Engineer: A methionine in a loop marks the site on our target, a (2Fe-2S)-binding protein from Pseudomonadota. The binder is a nanobody, numbered sequentially along its chain.

The target sequence is MAYIPLCKLRNLMEGEAAPFNVDGREIMVLWPEGGELKAYDGLCPHQKIPFSRGVFNGRYLTCTAHDWVFDGRNGECRQGQDCTLTTYPLRVVEGMVEIELA

The starting nanobody is EVQLVESGGGLVQAGDSLRLSCTASGRTSSIYAMAWFRQAPGKEREFVSVIRWSRGSTDYADSVRGRFSISADSAKNTVYLQMNSLKPEDTAVYYCAVLTERRVFLAGNEGIYDHWGQGTQVTVSS

Modelled complex:
């Protein structure tokens, strides 16, 4: 699998979560405060609700359907069921954020 | 909850400048970012510019970068779009949009903005 471009790094900011749709696949890229860029599946495991409708506070990503809460640094569920978000490798090359999809 | 009123549109000649304003009222303490979009006749609405309220960072569509400048007066809950060196291609209805403090944000994604203004017409004649 190869890396493909998502966006320019300048389009992202620490403390924010950015939703993308890549060939029909929902992706959530987030930058936790004090942490590194992370890419996760853009759909909450509970009922596949898009995280783009949710809330990110700079560390925790909350799905709005049943208030499942995930730690943005590692994708681990903090409130909800015992699960972890699917993650994808990211890299930054000459100001471009690239992702490797399975 | 948040109401947005745009002003400053009008008819100008190519090469002219124009300044748009968008004033927010209501629950303005929750504003995270304010943006300008535009829609030309027969085209999809497109991103123009954004400013993040507390951080002051700005971004622009490539088609306007270097000609347009976004700024904010937080005391007045107002964002401005200074449009210089206007071209006929800039003719459009310009919309103001606001994102409140969800921090789920990508500037060009229309779906993340919570509230929209009614729009103001800008017409640039050759």
């Amino acid at each position: 699998m190869a890396y493909i471009p998502l966006c320019k790094l300048r389009n992202l900011m620490e403390g924010e979560a950015a939703p993308f749709n890549v060939d029909g696949r929902e992706i959530m890229v987030l930058w936790p405060e004090g942490g590194e860029l992370k890419a996760y599946d853009g759909l909450c495991p509970h009922q596949k609700i898009p995280f783009s409708r949710g809330v990110f506070n700079g560390r925790y990503l909350t799905c709005t359907a049943h208030d499942w809460v995930f730690d943005g640094r590692n994708g681990e569920c903090r409130q909800g069921q015992d699960c972890t978000l699917t993650t994808y490798p990211l890299r930054v090359v000459e100001g471009m954020v690239e992702i490797e999809l399975a | 909850e948040v109401q947005l009123v745009e002003s400053g549109g009008g008819l100008v000649q190519a090469g002219d400048s124009l300044r748009l304003s968008c004033t927010a009222s209501g629950r303005t303490s929750s504003i995270y970012a304010m943006a300008w979009f535009r829609q030309a006749p027969g085209k999809e609405r497109e991103f123009v510019s954004v400013i993040r309220w507390s951080r002051g960072s700005t971004d622009y569509a490539d088609s306007v970068r270097g000609r347009f400048s976004i700024s904010a007066d937080s005391a007045k809950n107002t964002v401005y779009l200074q449009m210089n060196s206007l071209k006929p291609e800039d003719t459009a209805v310009y919309y103001c949009a606001v994102l409140t403090e969800r921090r789920v944000f990508l500037a060009g994604n229309e779906g993340i903005y919570d509230h929209w203004g009614q729009g103001t017409q800008v017409t640039v004649s050759s």

Analyst: That methionine is the target's Met13. The binder's CDR2 lies against it, while CDR3 runs along the target's strand at Ala17 and reaches toward Phe56. All structures and outcomes here come from computation, not measurement.

Engineer: What happens when the binder's CDR3 changes Val104 to Phe, Ala107 to Pro and Ile112 to Phe?

Analyst: The trio is predicted to improve binding and carries forward. Phe104 keeps valine's contacts with the target's Pro19 and Ser52 and adds hydrophobic partners including Met28, Phe51 and Phe56. Phe112 rests more firmly on Pro19, and Pro107 grazes Asn11. Added nonpolar contact may explain the shared gain.

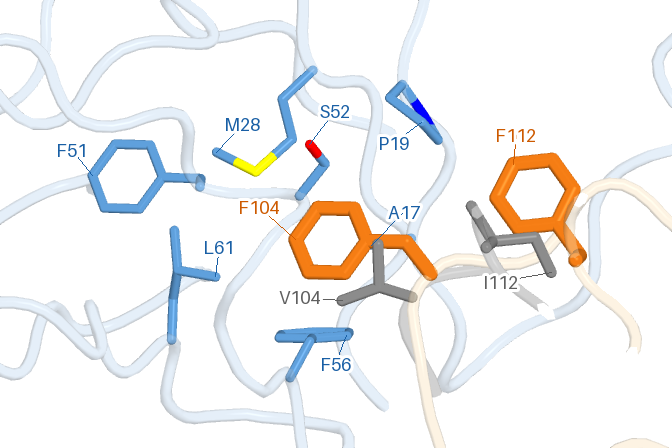
Val104 to Phe and Ile112 to Phe near the target's Pro19, Met28 and Phe56, with old side chains gray, new ones orange and target residues blue. Dashes in these pictures mark polar contacts in a single prediction; some don't hold up in repeat predictions, and the text doesn't count them.

Engineer: On that design, what about Arg52 to Ile in CDR2 and Arg102 to Tyr in CDR3?

Analyst: This is expected to help, so both stay. Ile52 still touches the target's Met13 and Glu16, and the binder's Arg55 takes over the salt bridge to Glu16. Position 102 leaves the target's Asn57 to lie against Val55 and hydrogen-bond to Phe56's backbone. Both new side chains plausibly suit their nonpolar neighbors.

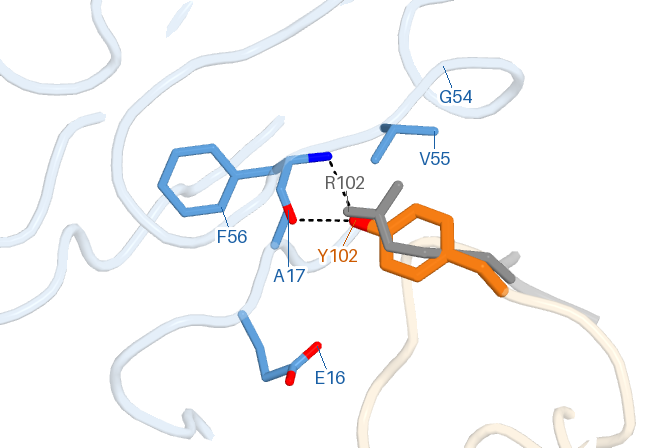
Arg102 to Tyr near the target's Val55 and Phe56, with the old binder laid onto the new pose.

Engineer: And Leu106 to Ala alone, in CDR3?

Analyst: It is computed to be favorable and is kept. Alanine gives up the target's Ala18 and Phe20, but the binder's Pro107 now meets Leu12, and Gly108 forms a backbone hydrogen bond with Asn11. Less bulk may let the loop settle closer.

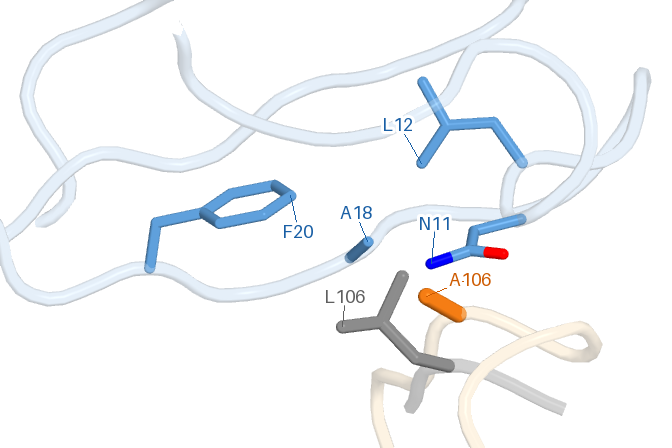
Leu106 to Ala beside the target's Asn11, Ala18 and Phe20.

Engineer: Suppose we change Ile52 to Arg and Phe104 to Leu.

Analyst: That is predicted to bind far worse, and we keep neither. Arg52 regains its salt bridge with the target's Glu16, but Arg55 loses its own. Leu104 picks up Met28 while losing Phe51, Phe56 and Leu61. Either change could be responsible.

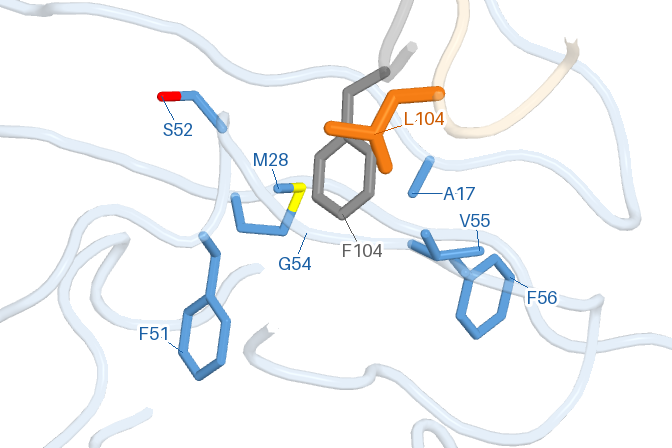
Phe104 to Leu near the target's Met28, Phe51 and Phe56.

Engineer: How about Asp59 to Asn in CDR2, with Phe104 to Val?

Analyst: The pair is expected to enhance affinity, giving the best design so far. Asn59 stays against the target's Met13 and adds hydrogen bonds to the backbone of Arg10 and Leu12. Its amide can donate such bonds, unlike a charged aspartate. That may outweigh valine's smaller footprint on Ala17, Pro19, Met28 and Ser52.

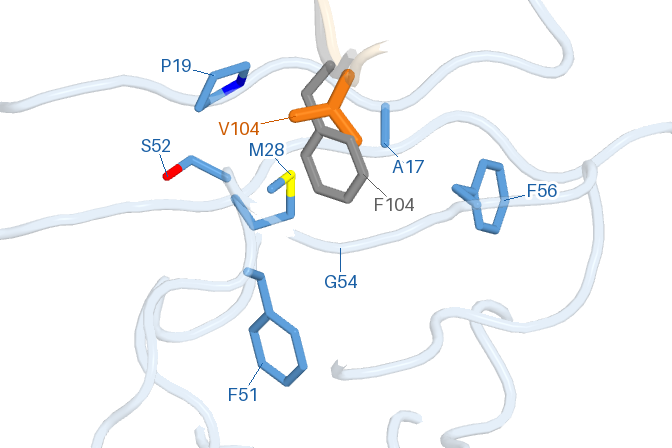
Phe104 to Val near the target's Ala17, Pro19, Met28 and Ser52.

Engineer: From there, Val104 to Tyr and Ala106 to Met?

Analyst: They are predicted to impair binding severely and are dropped. No reliable placement emerges for the binder. Methionine restores bulk where trimming was favorable, and tyrosine brings a hydroxyl to a largely nonpolar patch, but both explanations are guesses.

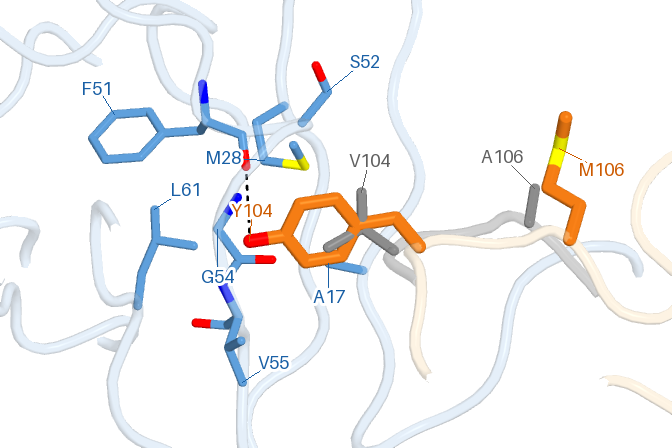
Val104 to Tyr and Ala106 to Met near the target's Ala17, Met28 and Phe51.

Engineer: What about Tyr32 to Pro in CDR1, with Arg55 to Lys in CDR2?

Analyst: This is expected to hurt badly, so both revert. Tyr32 hydrogen-bonds to the target's Glu16, while Arg55 pairs with that charge and bonds to Glu14's backbone. The variant's position is uncertain, but proline lacks the hydroxyl and lysine offers fewer bonding directions.

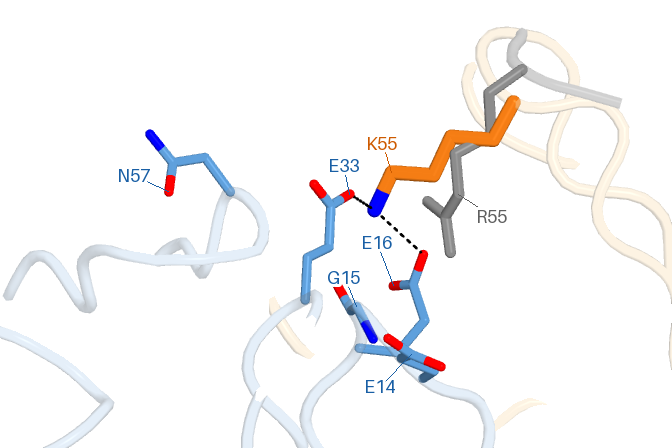
Arg55 to Lys near the target's Glu14 and Glu16.

Engineer: And Tyr32 to Gln by itself?

Analyst: It is computed to be strongly unfavorable, with no dependable pose, so tyrosine stays. Glutamine can hydrogen-bond too, which suggests that tyrosine's reach or its ring against the target's Glu16 matters.

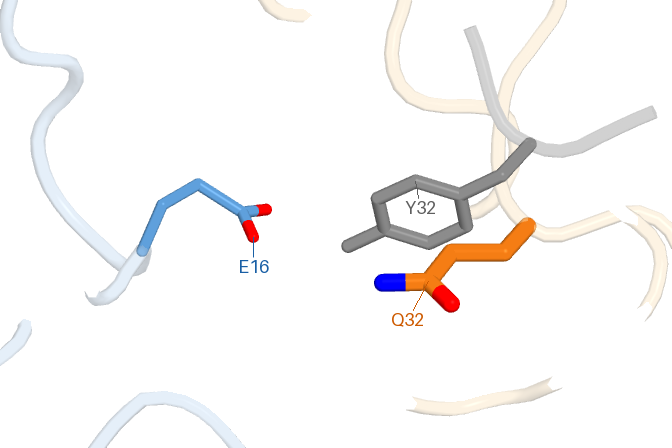
Tyr32 to Gln beside the target's Glu16.

Engineer: What do Asn59 to Asp and Val104 to Ile do?

Analyst: They are expected to reduce affinity sharply and are set aside. Ile104 touches more of the target, including Ala18 and Val55, but Asp59 loses the backbone bonds to Arg10 and Leu12. This supports a role for asparagine without isolating it.

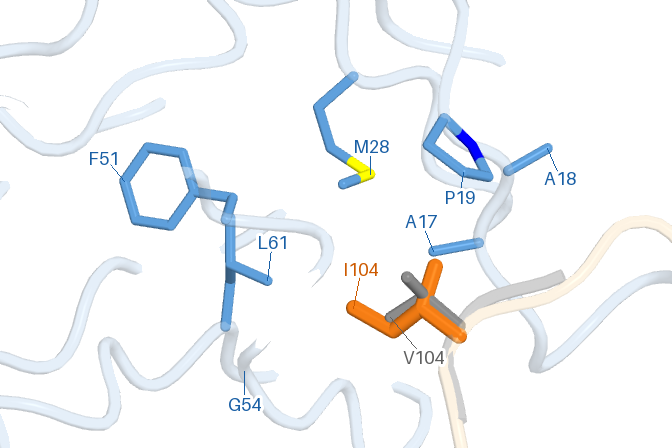
Val104 to Ile near the target's Ala18, Pro19 and Met28.

Engineer: Next, Tyr32 to Asn, with Val50 to Thr in CDR2?

Analyst: The variant is predicted to bind much worse and is discarded. It cannot be placed with confidence. Val50 only skims the target's Met13, so losing tyrosine's hold on Glu16 seems the likelier cause.

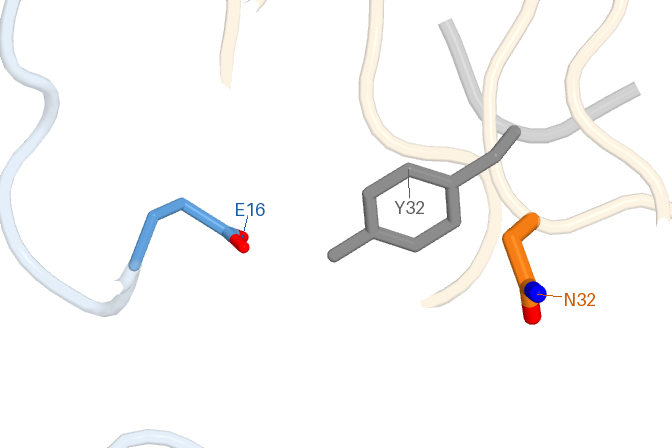
Tyr32 to Asn beside the target's Glu16.

Engineer: How do Ile52 to Leu and Pro107 to Ala fare?

Analyst: They are expected to hurt, so neither stays. Leu52 adds contact with the target's Glu16, which the binder's Phe105 loses. Ala107 keeps Met13 and gains a backbone bond to Asn11, but leaves Leu12. These trades don't clearly explain the result, though proline's rigidity may matter.

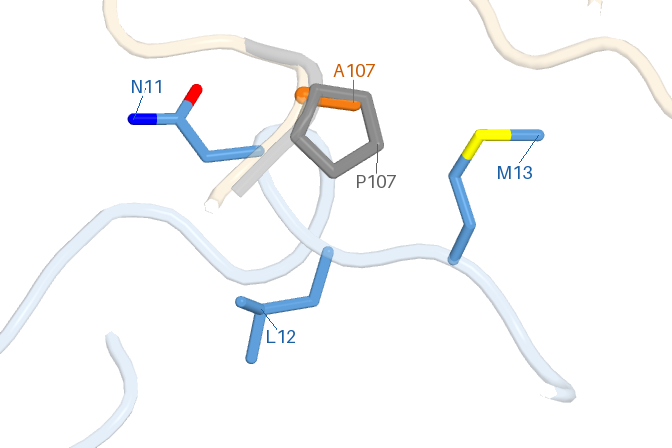
Pro107 to Ala beside the target's Asn11, Leu12 and Met13.

Engineer: What about Tyr102 to Trp and Phe105 to Tyr in CDR3?

Analyst: Binding is predicted to be greatly impaired, and both are rejected. Tyr102 lies against the target's Val55, while Phe105 touches Glu16 and pairs backbones with Ala17. Larger rings might disturb that fit, but the new pose is too uncertain to tell.

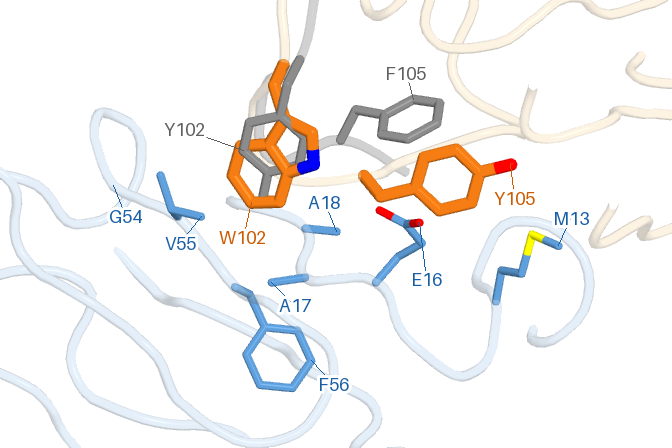
Tyr102 to Trp and Phe105 to Tyr near the target's Glu16, Ala17 and Val55, with the variant laid onto the earlier pose.

Engineer: And Val50 to Trp with Pro107 to Leu?

Analyst: That is computed to be highly unfavorable and goes no further. Both original residues border the target's Met13, with Pro107 also against Leu12. Crowding is plausible, though no trustworthy pose confirms it.

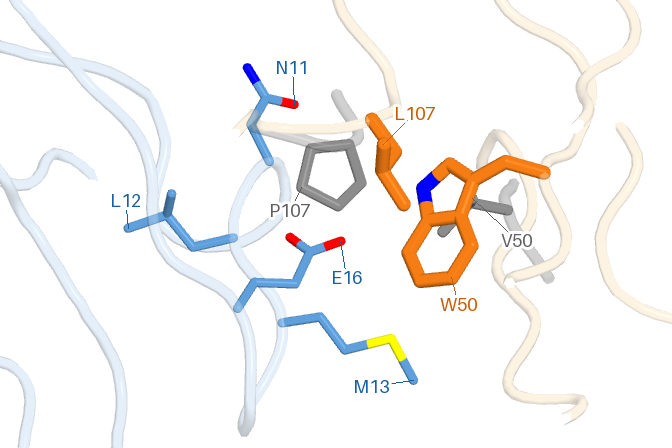
Val50 to Trp and Pro107 to Leu around the target's Leu12 and Met13.

Engineer: Consider Ser57 to Ile in CDR2, with Pro107 to Met.

Analyst: These are expected to reduce affinity greatly, so both revert. Ser57 only brushes the target's Met13. The variant finds no convincing position, perhaps from added bulk there or from losing proline's constraint on the loop.

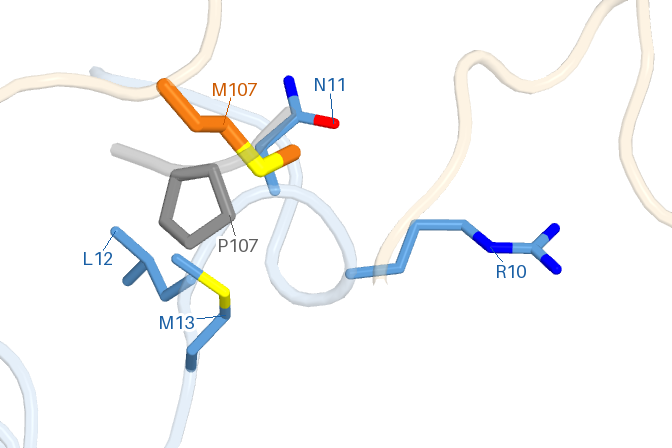
Pro107 to Met near the target's Leu12 and Met13.

Engineer: What does Tyr32 to Glu do alone?

Analyst: It is predicted to bind far worse and is not kept. The pose is unreliable, but this removes the ring and would bring a negative charge toward the target's Glu16.

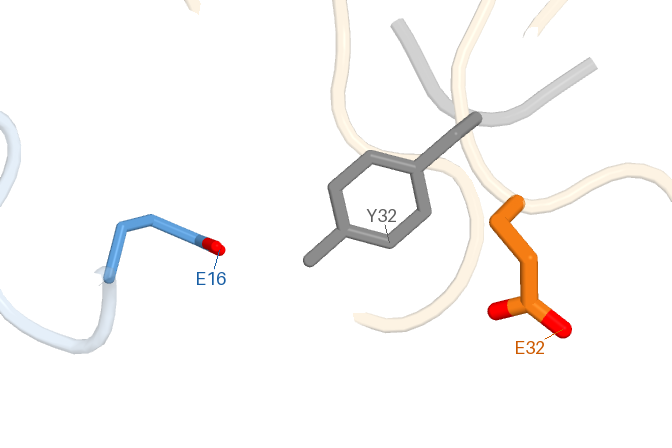
Tyr32 to Glu beside the target's Glu16.

Engineer: And Ile52 to Arg with Ser57 to Tyr?

Analyst: The pair is expected to hurt substantially, so we keep neither. Both enlarge side chains beside the target's Met13, and arginine might compete with the binder's Arg55 for Glu16. Without a credible pose, that remains conjecture.

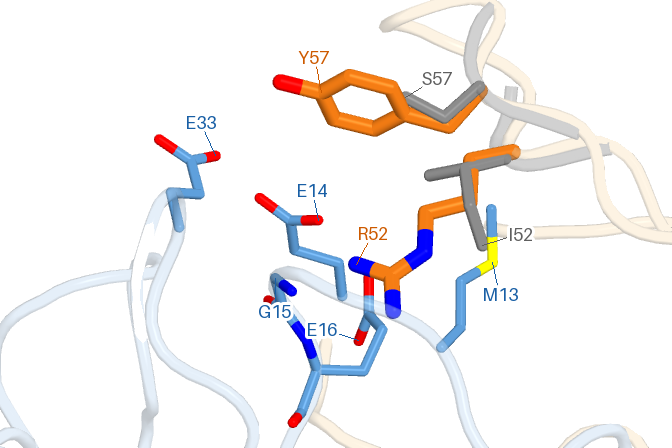
Ile52 to Arg and Ser57 to Tyr near the target's Met13 and Glu16, with the variant laid onto the earlier pose.

Engineer: How about Ser57 to Gln and Phe112 to Tyr?

Analyst: They are computed to be unfavorable and are left out. Gln57 leans on the target's Met13 and bonds to Glu14's backbone, while Tyr112 adds a bond to Pro19's backbone. The binder's Arg55 loses its Glu14 bond, however, which may offset those additions.

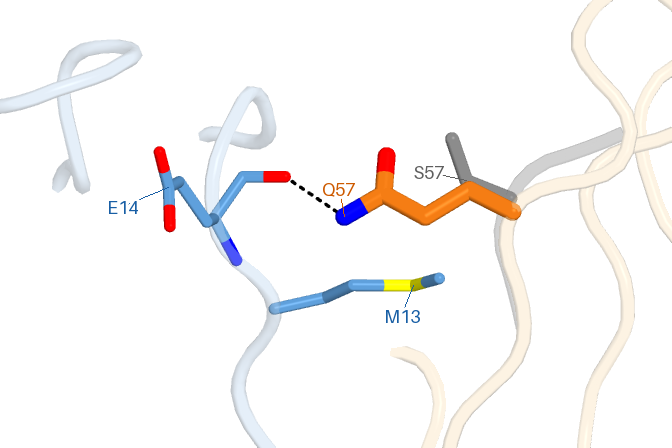
Ser57 to Gln beside the target's Met13 and Glu14.

Engineer: Which design is best overall?

Analyst: The one from the trial pairing Asp59 to Asn with Phe104 to Val. It is predicted to bind far better than the start, with a confidently modelled interface.

Its sequence is EVQLVESGGGLVQAGDSLRLSCTASGRTSSIYAMAWFRQAPGKEREFVSVIIWSRGSTNYADSVRGRFSISADSAKNTVYLQMNSLKPEDTAVYYCAVLTEYRVFAPGNEGFYDHWGQGTQVTVSS

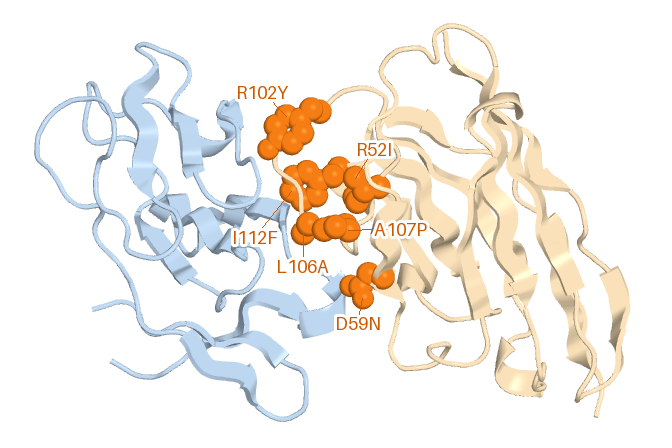
The final complex, with the target pale blue, the binder pale orange and side chains differing from the start as orange spheres.

Engineer: So what does this target want from a binder?

Analyst: The predictions favor nonpolar Ile52 and Pro107 around the target's Met13, with Asn59 bonding to the nearby backbone. For the target's Glu16, they favor aromatic Tyr32 and positively charged Arg55, and for its Arg10, negatively charged Asp62 in the framework. In CDR3, they favor Tyr102 against the target's Val55, hydrophobic Val104 and Phe112 at Pro19, Phe105 along Ala17, and a small residue at 106, letting Gly108 reach Asn11.

They disfavor replacing Tyr32 or keeping leucine's bulk at 106, the lessons isolated by single changes. Less certainly, they argue against arginine at 52, aspartate at 59, replacing Pro107, and enlarging positions 50 and 57 beside the target's Met13.